Reshaping a nanobody against a RelE/ParE family toxin

The target, a type II toxin-antitoxin system RelE/ParE family toxin from Cytophagia: MNYKIELHPESVIDLEQAFEWYEFKKKGLGKALVLEFDKSLERIRLYPQHYQVIDFGLQAVLLKKFPYKVIFKLLDSKIVVLAIFHQKRNPKRLKRRL

The starting nanobody (VHH): QVQLVQSGGGLVQAGGSLRLSCAASVRGRVILIMGWYRQAPGKQRELVADITGGGITNYADSGKGRFTISRDNAKNTVYLQMNRLKPEDTAVYYCHALVIGYGAAEAWGQGTQVTVSS

Co-folded model of the target and the binder:
């Protein structure tokens, strides 16, 4: 288990926007989202083959406690996080991040 | 390992200004949020302001309109410009970072005293 985690710049923006949206709703929720995202990254790094394959050879996992998906690409030595989307969001924009 | 080193602070008269700085050292991690908290004697630590890497800011009511947070991503440094200071702004100010990529971590600076005399 030696996968490196890389975050696509747009996925960092996705996370920042989600953080601020939840902090606006209730102080502390944005932080909880970020902590749950980080736990999901560790699970993905340990067992990346376990997660649902979606279009374009990408994989996705729904965050616990939050209606967001982490969308990532598994490569030989690394995992690239491409997006952090609300579960209802149309994934058509993912092509620009490939 | 994330280390936050603060500078600035000190004694100032009411109505004056101070600028706080905090530089982060990180290795292979993304600093998602940087910000400032303060703790007055006998009170709990409270948020003053925070800022994302993209420049989205959030201010507590107590300093809104008087304080400005900014961030230099190239230097991993966050600044707090405090204007029109009041005696009630007297506190220890702490830099804070929320860091991701190989385990989430909160990092805290050492604290700096700000004292506003009337």
């Amino acid at each position: 288990m030696n996968y490196k985690i890389e975050l696509h710049p747009e996925s960092v923006i996705d996370l920042e926007q989600a953080f601020e949206w939840y902090e606006f709703k209730k102080k502390g929720l944005g932080k909880a989202l970020v902590l749950e995202f980080d736990k999901s990254l560790e699970r993905i790094r340990l067992y990346p083959q376990h997660y649902q394959v979606i279009d374009f050879g990408l994989q996705a996992v729904l965050l616990k406690k939050f209606p967001y998906k982490v969308i990532f690409k598994l490569l030989d030595s690394k995992i690239v996080v491409l997006a952090i989307f609300h579960q209802k969001r149309n994934p058509k924009r993912l092509k620009r991040r490939l | 390992q994330v280390q936050l080193v603060q500078s600035g602070g000190g004694l100032v008269q009411a109505g004056g200004s101070l600028r706080l700085s905090c530089a982060a050292s990180v290795r292979g991690r993304v600093i998602l949020i940087m910000g400032w908290y303060r703790q007055a004697p006998g009170k709990q630590r409270e948020l003053v302001a925070d800022i994302t890497g993209g420049g989205i800011t959030n201010y507590a009511d107590s300093g809104k309109g008087r304080f400005t947070i900014s961030r230099d991503n190239a230097k991993n440094t966050v600044y707090l410009q405090m204007n029109r200071l009041k005696p009630e702004d007297t506190a220890v100010y702490y830099c804070h970072a929320l860091v991701i990529g190989y385990g989430a971590a909160e990092a805290w600076g050492q604290g700096t005293q700000v004292t506003v005399s009337s």

The site is mostly helical. The target's Val12, Leu15, Phe19, Val34 and Leu35 offer hydrophobic surface among acidic Glu16, Glu20, Glu23 and Asp38 and basic Lys31, with Lys27 in a loop and Ile5 and Leu7 on a strand. Numbering is sequential along each chain, not by an antibody scheme. All structures and effects on binding are computed, not measured. Each variant is compared with the parent sequence, the best design so far. Mutated residues are always the nanobody's, and those they touch are the target's.

Do N58L, L98P and G101N make a better or worse binder? In CDR3, Leu98 rests on Phe19 and Val34 and Gly101 grazes Asp38, while CDR2's Asn58 brushes Glu20. A far worse binder is predicted. The pose shifts, Leu58 meets Glu23 and Lys27, Asn101 finds no steady partner and Pro98 only skims Leu35. Losing the leucine's hydrophobic cover is a plausible cause, though it is not tested alone.

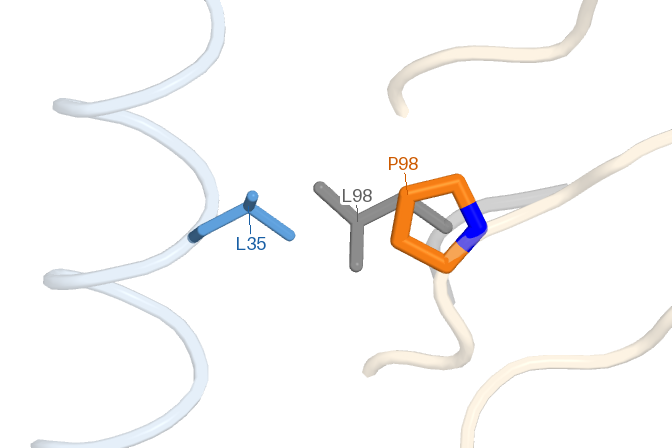
L98P with target Leu35, showing the old side chain in gray, the new in orange and target residues in blue. In every panel, a dashed line is a polar contact in that particular model; the description keeps to bonds found in a majority of the models.

How do R29Y, G53N and Y102R alter recognition? Arg29 in CDR1 has no steady partner, Gly53's backbone hydrogen-bonds to Glu16, and Tyr102 lies against Arg45. Predicted recognition is essentially unchanged. Tyr29 stays free, Asn53 keeps the backbone bond, and Arg102 sits near Arg45's like charge, apparently at little net cost.

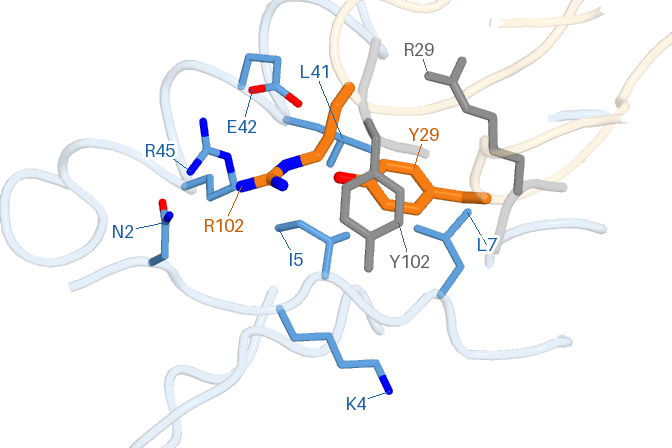
Y102R and R29Y, with target residues including Ile5, Leu41 and Arg45.

Is T52H, where CDR2's threonine touches Glu16 and Glu20, an upgrade? No, more of a predicted sidegrade. His52 adds contact with Phe19 and a hydrogen bond to Glu20, but the nanobody's Leu32 leaves Glu16. Gains and losses may cancel.

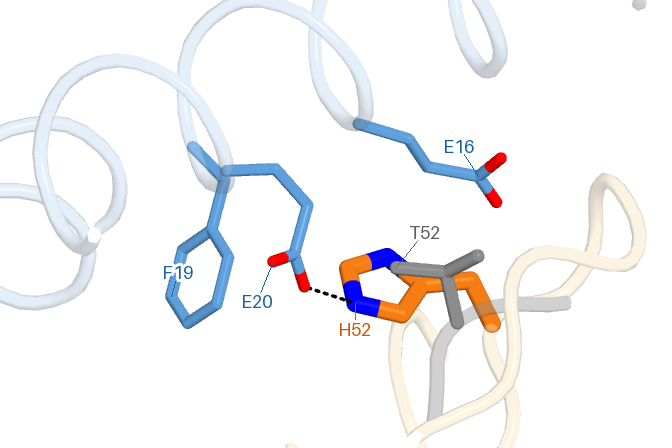
T52H with target Glu16, Phe19 and Glu20.

Do G53R and Y102E help or harm, given Gly53's backbone bond to Glu16 and Tyr102's contact with Arg45? Neither, really, in the prediction. The pose shifts and Arg53 forms a salt bridge with Glu16, while Glu102 only grazes Ile5 and Leu41. The new charge pair may merely replace what is lost.

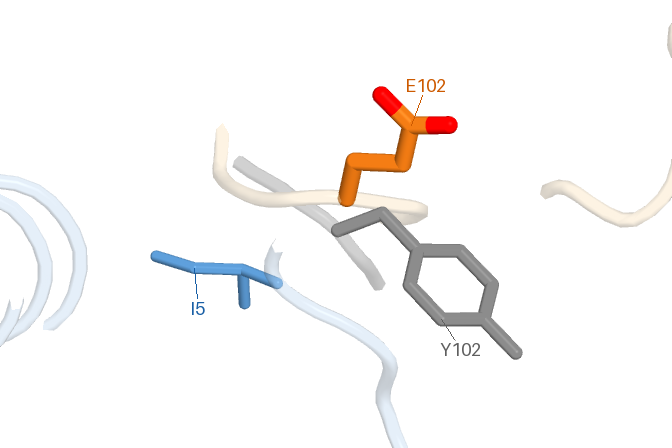
Y102E with target Ile5.

Does L32W enhance affinity, where CDR1's leucine nestles against Leu15, Glu16 and Val34? No, predicted affinity is greatly diminished. No reliable binding arrangement emerges. Tryptophan is probably too bulky for the space leucine fills.

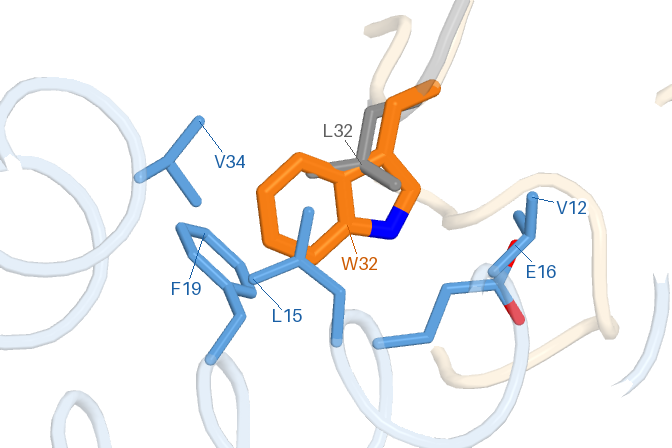
L32W with target Val12, Leu15, Glu16, Phe19 and Val34.

Do T52S, G53L and I56T make a better or worse binder? Thr52 touches Glu16 and Glu20, Gly53's backbone bonds to Glu16, and Ile56 leans on Glu20. Neither; predicted binding stays comparable. Ser52 hydrogen-bonds to both glutamates, Thr56 bonds to Glu20, and Leu53 keeps the backbone bond. Hydroxyls suit these acids, but may gain little over bonding to water.

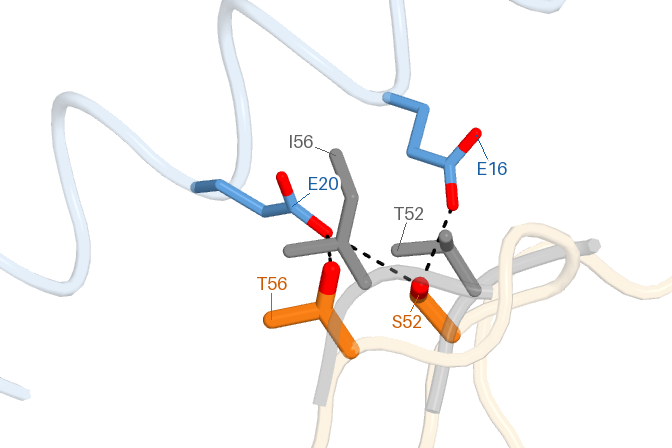
T52S and I56T with target Glu16 and Glu20.

How do I33E and A105Q alter recognition? Ile33 in CDR1 rests on Phe19, and Ala105 in CDR3 has no steady contact. Predicted recognition improves, and this becomes the parent sequence. Glu33 keeps Phe19 and forms a salt bridge with Lys27, despite nearby Glu23. In the shifted pose, the nanobody's Asp50 leaves the like-charged Glu20 and also pairs with Lys27. Gln105 remains free, so better charge matching is the likelier explanation, although the mutations are not separated.

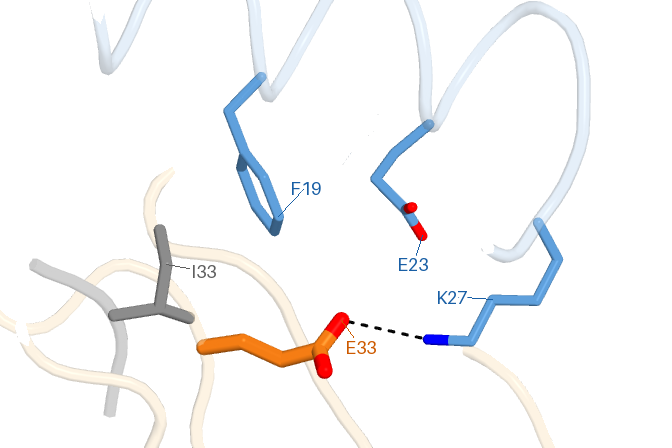
I33E with target Phe19, Glu23 and Lys27.

Are L32I and A104G an upgrade? Leu32 now touches Glu16, Phe19 and Val34, while Ala104 sits against Asp38 and bonds to it through the backbone. No, a predicted downgrade. The pose shifts, Ile32 trades Glu16 for Leu15, and Gly104 hardly reaches Asp38. A looser CDR3 or isoleucine's different branching could be responsible.

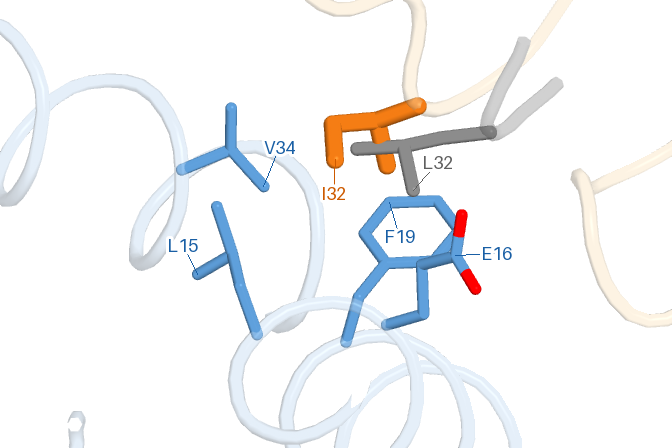
L32I with target Leu15, Glu16, Phe19 and Val34.

Do L32F, T52M and I100R help or harm? Leu32 lies against Glu16, Phe19 and Val34, Thr52 touches Phe19 and bonds to Glu20, and Ile100 meets Leu15 and Phe37. They harm predicted binding severely, leaving no dependable pose. Crowding at 32, a lost hydroxyl at 52 and a charge on hydrophobic surface at 100 are all suspects.

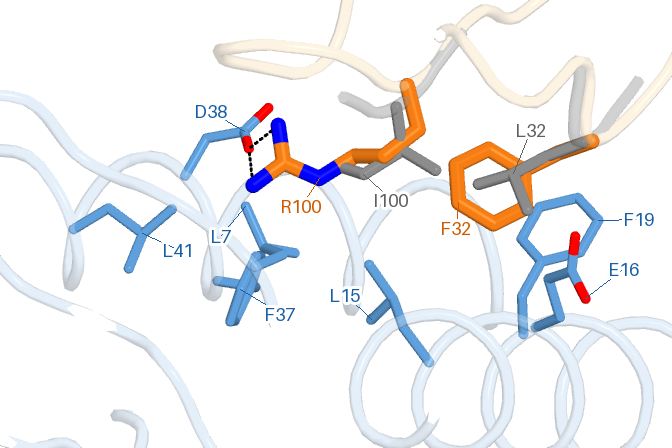
L32F and I100R, with target residues including Leu15, Phe19 and Phe37.

Do E33W, G53D and Y102F enhance affinity? Glu33 touches Phe19 and pairs with Lys27, Gly53's backbone now bonds to Glu20, and Tyr102 brushes Ile5. No, predicted affinity falls sharply. In a different pose, Phe102 settles against Ile5, Leu41, Arg45 and Ile79. But Trp33 keeps only Phe19, and Asp53 brings an acid near Glu16, so poorer charge matching may outweigh the new packing.

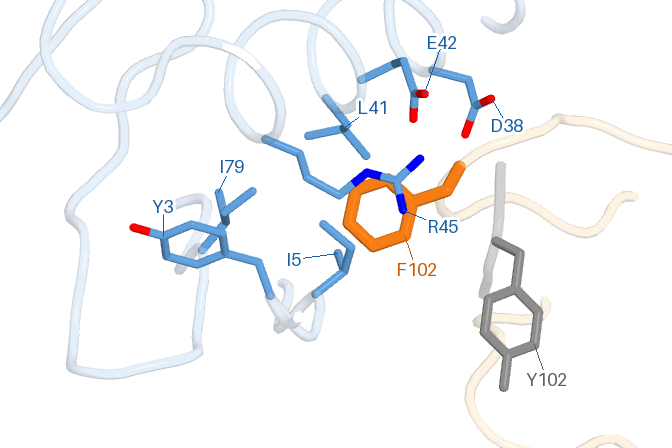
Y102F, with target residues including Ile5, Leu41, Arg45 and Ile79.

Do T52S, I56V and G103L make a better or worse binder? Thr52 touches Phe19 and bonds to Glu20, Ile56 rests on Phe24, and Gly103 skims Asp38 and Leu41. A worse binder, by prediction. Leu103 gains a backbone bond to Asp38 and Ser52 still bonds to Glu20, but the shorter side chains at 52 and 56 give up Phe19 and Phe24, which may explain the decline.

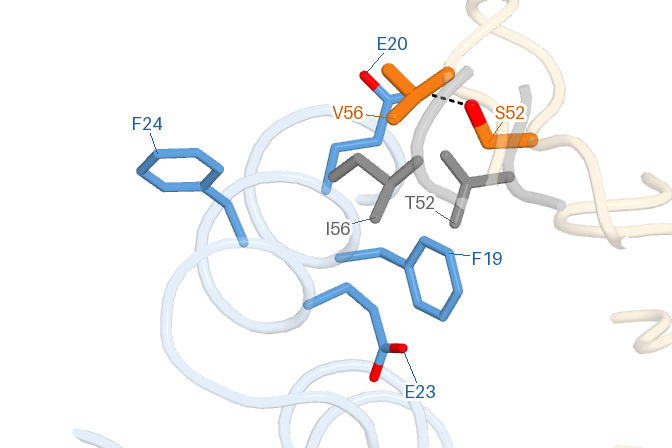
T52S and I56V with target Phe19, Glu20, Glu23 and Phe24.

How do E33P, T52E and L98F alter recognition? All the original residues touch Phe19, with Glu33 also pairing with Lys27 and Thr52 bonding to Glu20. Predicted recognition worsens greatly, and no trustworthy pose is found. Proline cannot keep the salt bridge, glutamate at 52 could repel Glu20, and phenylalanine may crowd Phe19.

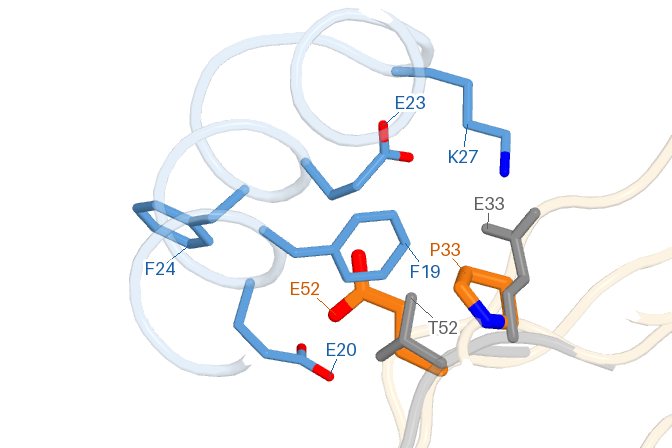
T52E and E33P, with target residues including Phe19, Glu20 and Lys27.

Are G53R, G54Q and Y102E an upgrade? Both glycines bond to Glu20 through the backbone, and Tyr102 brushes Ile5. Yes, a predicted upgrade, and the new parent sequence. Arg53 forms a salt bridge with Glu16, while Gln54 and Glu102 make only glancing contacts. The nanobody's Leu98 and Ile100 gain Val34 and Val12. G53R with Y102E was neutral earlier, so the benefit may depend on Gln54 or on the changed parent.

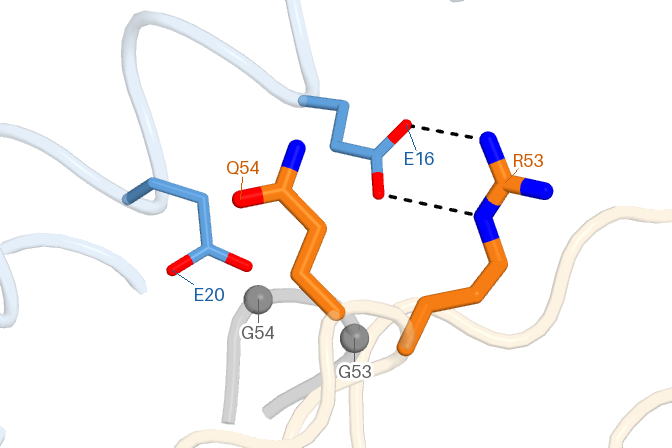
G53R and G54Q with target Glu16 and Glu20.

Do L32R, Q54H and G103R help or harm? Leu32 contacts Glu16, Phe19 and Val34, Gln54 grazes Glu16 and Glu20, and Gly103 skims Asp38 and Leu41. They harm predicted binding badly, and the complex cannot be placed with confidence. Arginine at 32 would put a long, charged side chain against hydrophobic surface, though the other mutations may contribute.

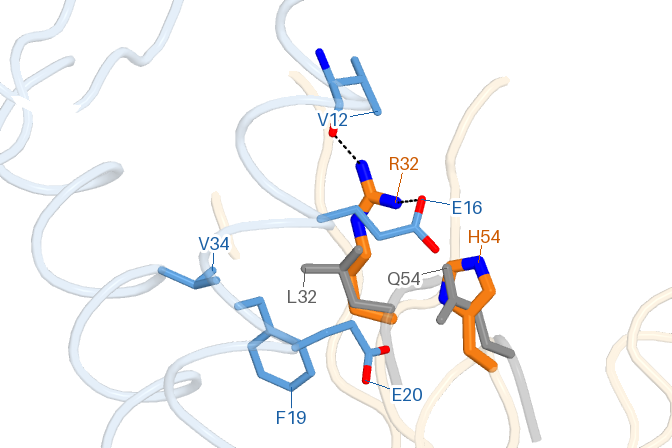
L32R and Q54H with target Val12, Glu16, Phe19, Glu20 and Val34.

Does T52N enhance affinity, where the threonine touches and hydrogen-bonds to Glu20? Yes, predicted affinity is enhanced, and this becomes the parent sequence. Asn52 keeps the same interactions, and neighbouring Arg53 now also lies against Glu16. The amide may seat CDR2 better, but the contacts explain little of the gain.

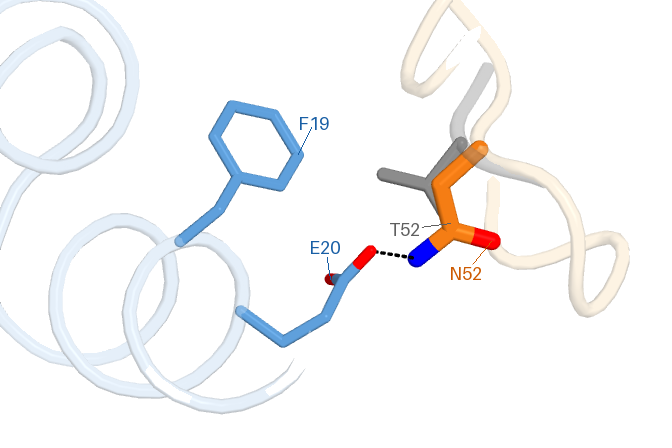
T52N with target Phe19 and Glu20.

Does V30W, where CDR1's valine touches Val12, make a better or worse binder? Neither; predicted binding stays comparable. Trp30 spreads over Val12, Ile13 and Glu16. There seems to be room for bulk here, but no clear reward.

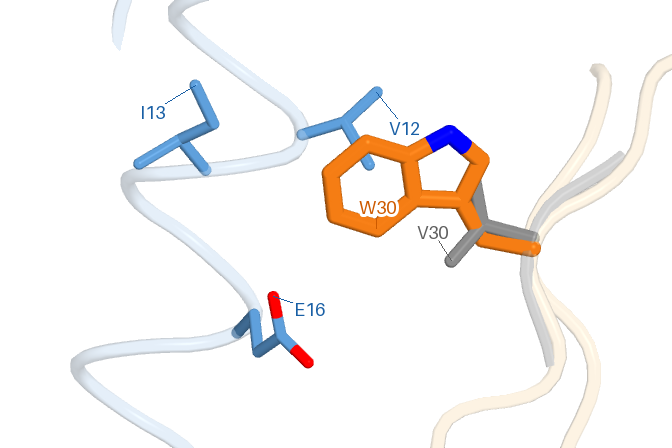
V30W with target Val12, Ile13 and Glu16.

How do E33M, R53H and E106T alter recognition? Glu33, Arg53 and CDR3's Glu106 form salt bridges with Lys27, Glu16 and Lys31 respectively. Predicted recognition is much worse. In a different pose, Met33 and Thr106 have no steady partners and His53 only brushes Asp38. Those charge pairs probably help to orient the nanobody.

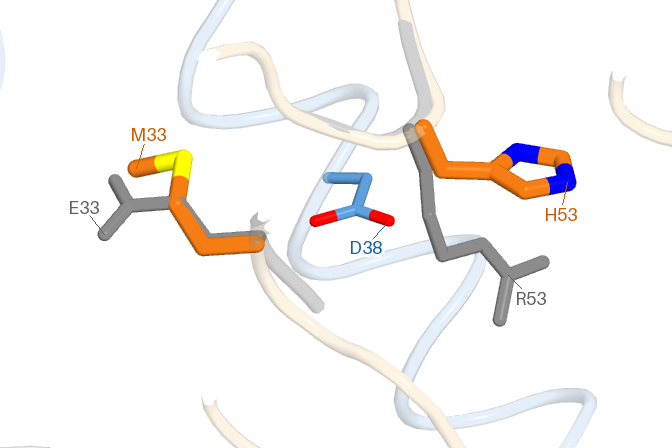
E33M and R53H with target Asp38.

Is E106Y an upgrade, given that Glu106 lies against Lys31 and Leu35 and pairs with the lysine? No, a large predicted downgrade. Tyr106 hardly meets either residue, and the nanobody's Leu32 and Ala104 lose Val34. Although Glu33 picks up Lys31, the glutamate at 106 appears to support the surrounding packing.

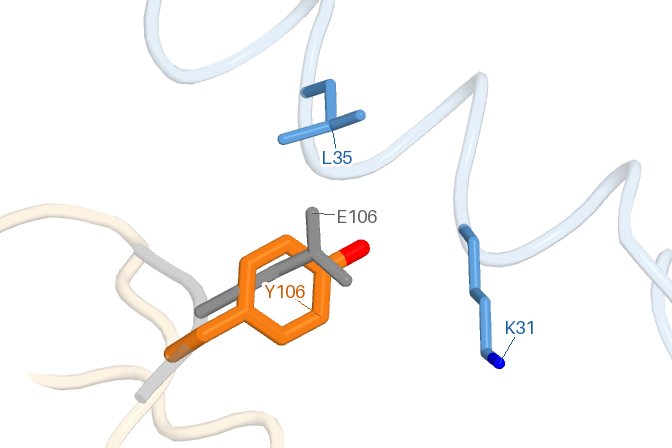
E106Y with target Lys31 and Leu35.

The best design overall carries I33E, T52N, G53R, G54Q, Y102E and A105Q. It has a confidently modelled interface and is predicted to bind far better than the start.

Its sequence: QVQLVQSGGGLVQAGGSLRLSCAASVRGRVILEMGWYRQAPGKQRELVADINRQGITNYADSGKGRFTISRDNAKNTVYLQMNRLKPEDTAVYYCHALVIGEGAQEAWGQGTQVTVSS

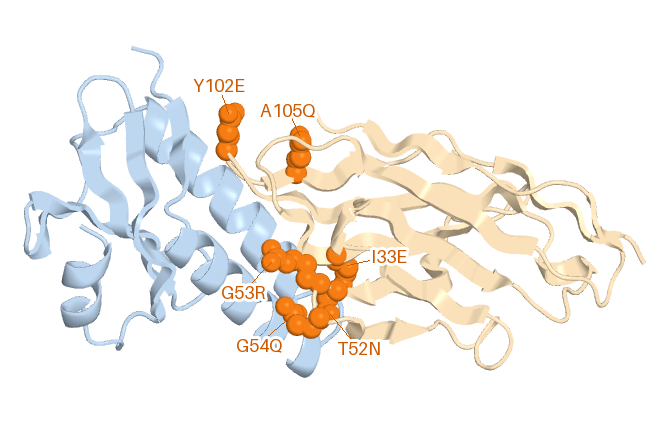
The final complex, with the target pale blue, the nanobody pale orange and side chains that differ from the start as orange spheres.

What does this target want from a binder? The predictions favor a hydrophobic centre of moderate-sized side chains: the nanobody's Leu32 and Leu98 against target Phe19 and Val34, Ile100 against Val12 and Leu15, and Ala104 bonding through its backbone to Asp38. Around it they favor matched charges, with the nanobody's Glu33 and Asp50 facing Lys27, Glu106 facing Lys31, and Arg53 facing Glu16. Neutral amides suit the acidic patch, Asn52 bonding to target Glu20 and Gln54 to Glu16. Nanobody positions 29, 30 and 102 look more tolerant.

The clearest things to avoid, each tested alone, are tryptophan at nanobody position 32 and tyrosine in place of Glu106. Combined mutations also caution against other replacements for Leu32, Glu33 or Leu98, and against acids at 52 or 53. Extra contact alone does not ensure better predicted binding.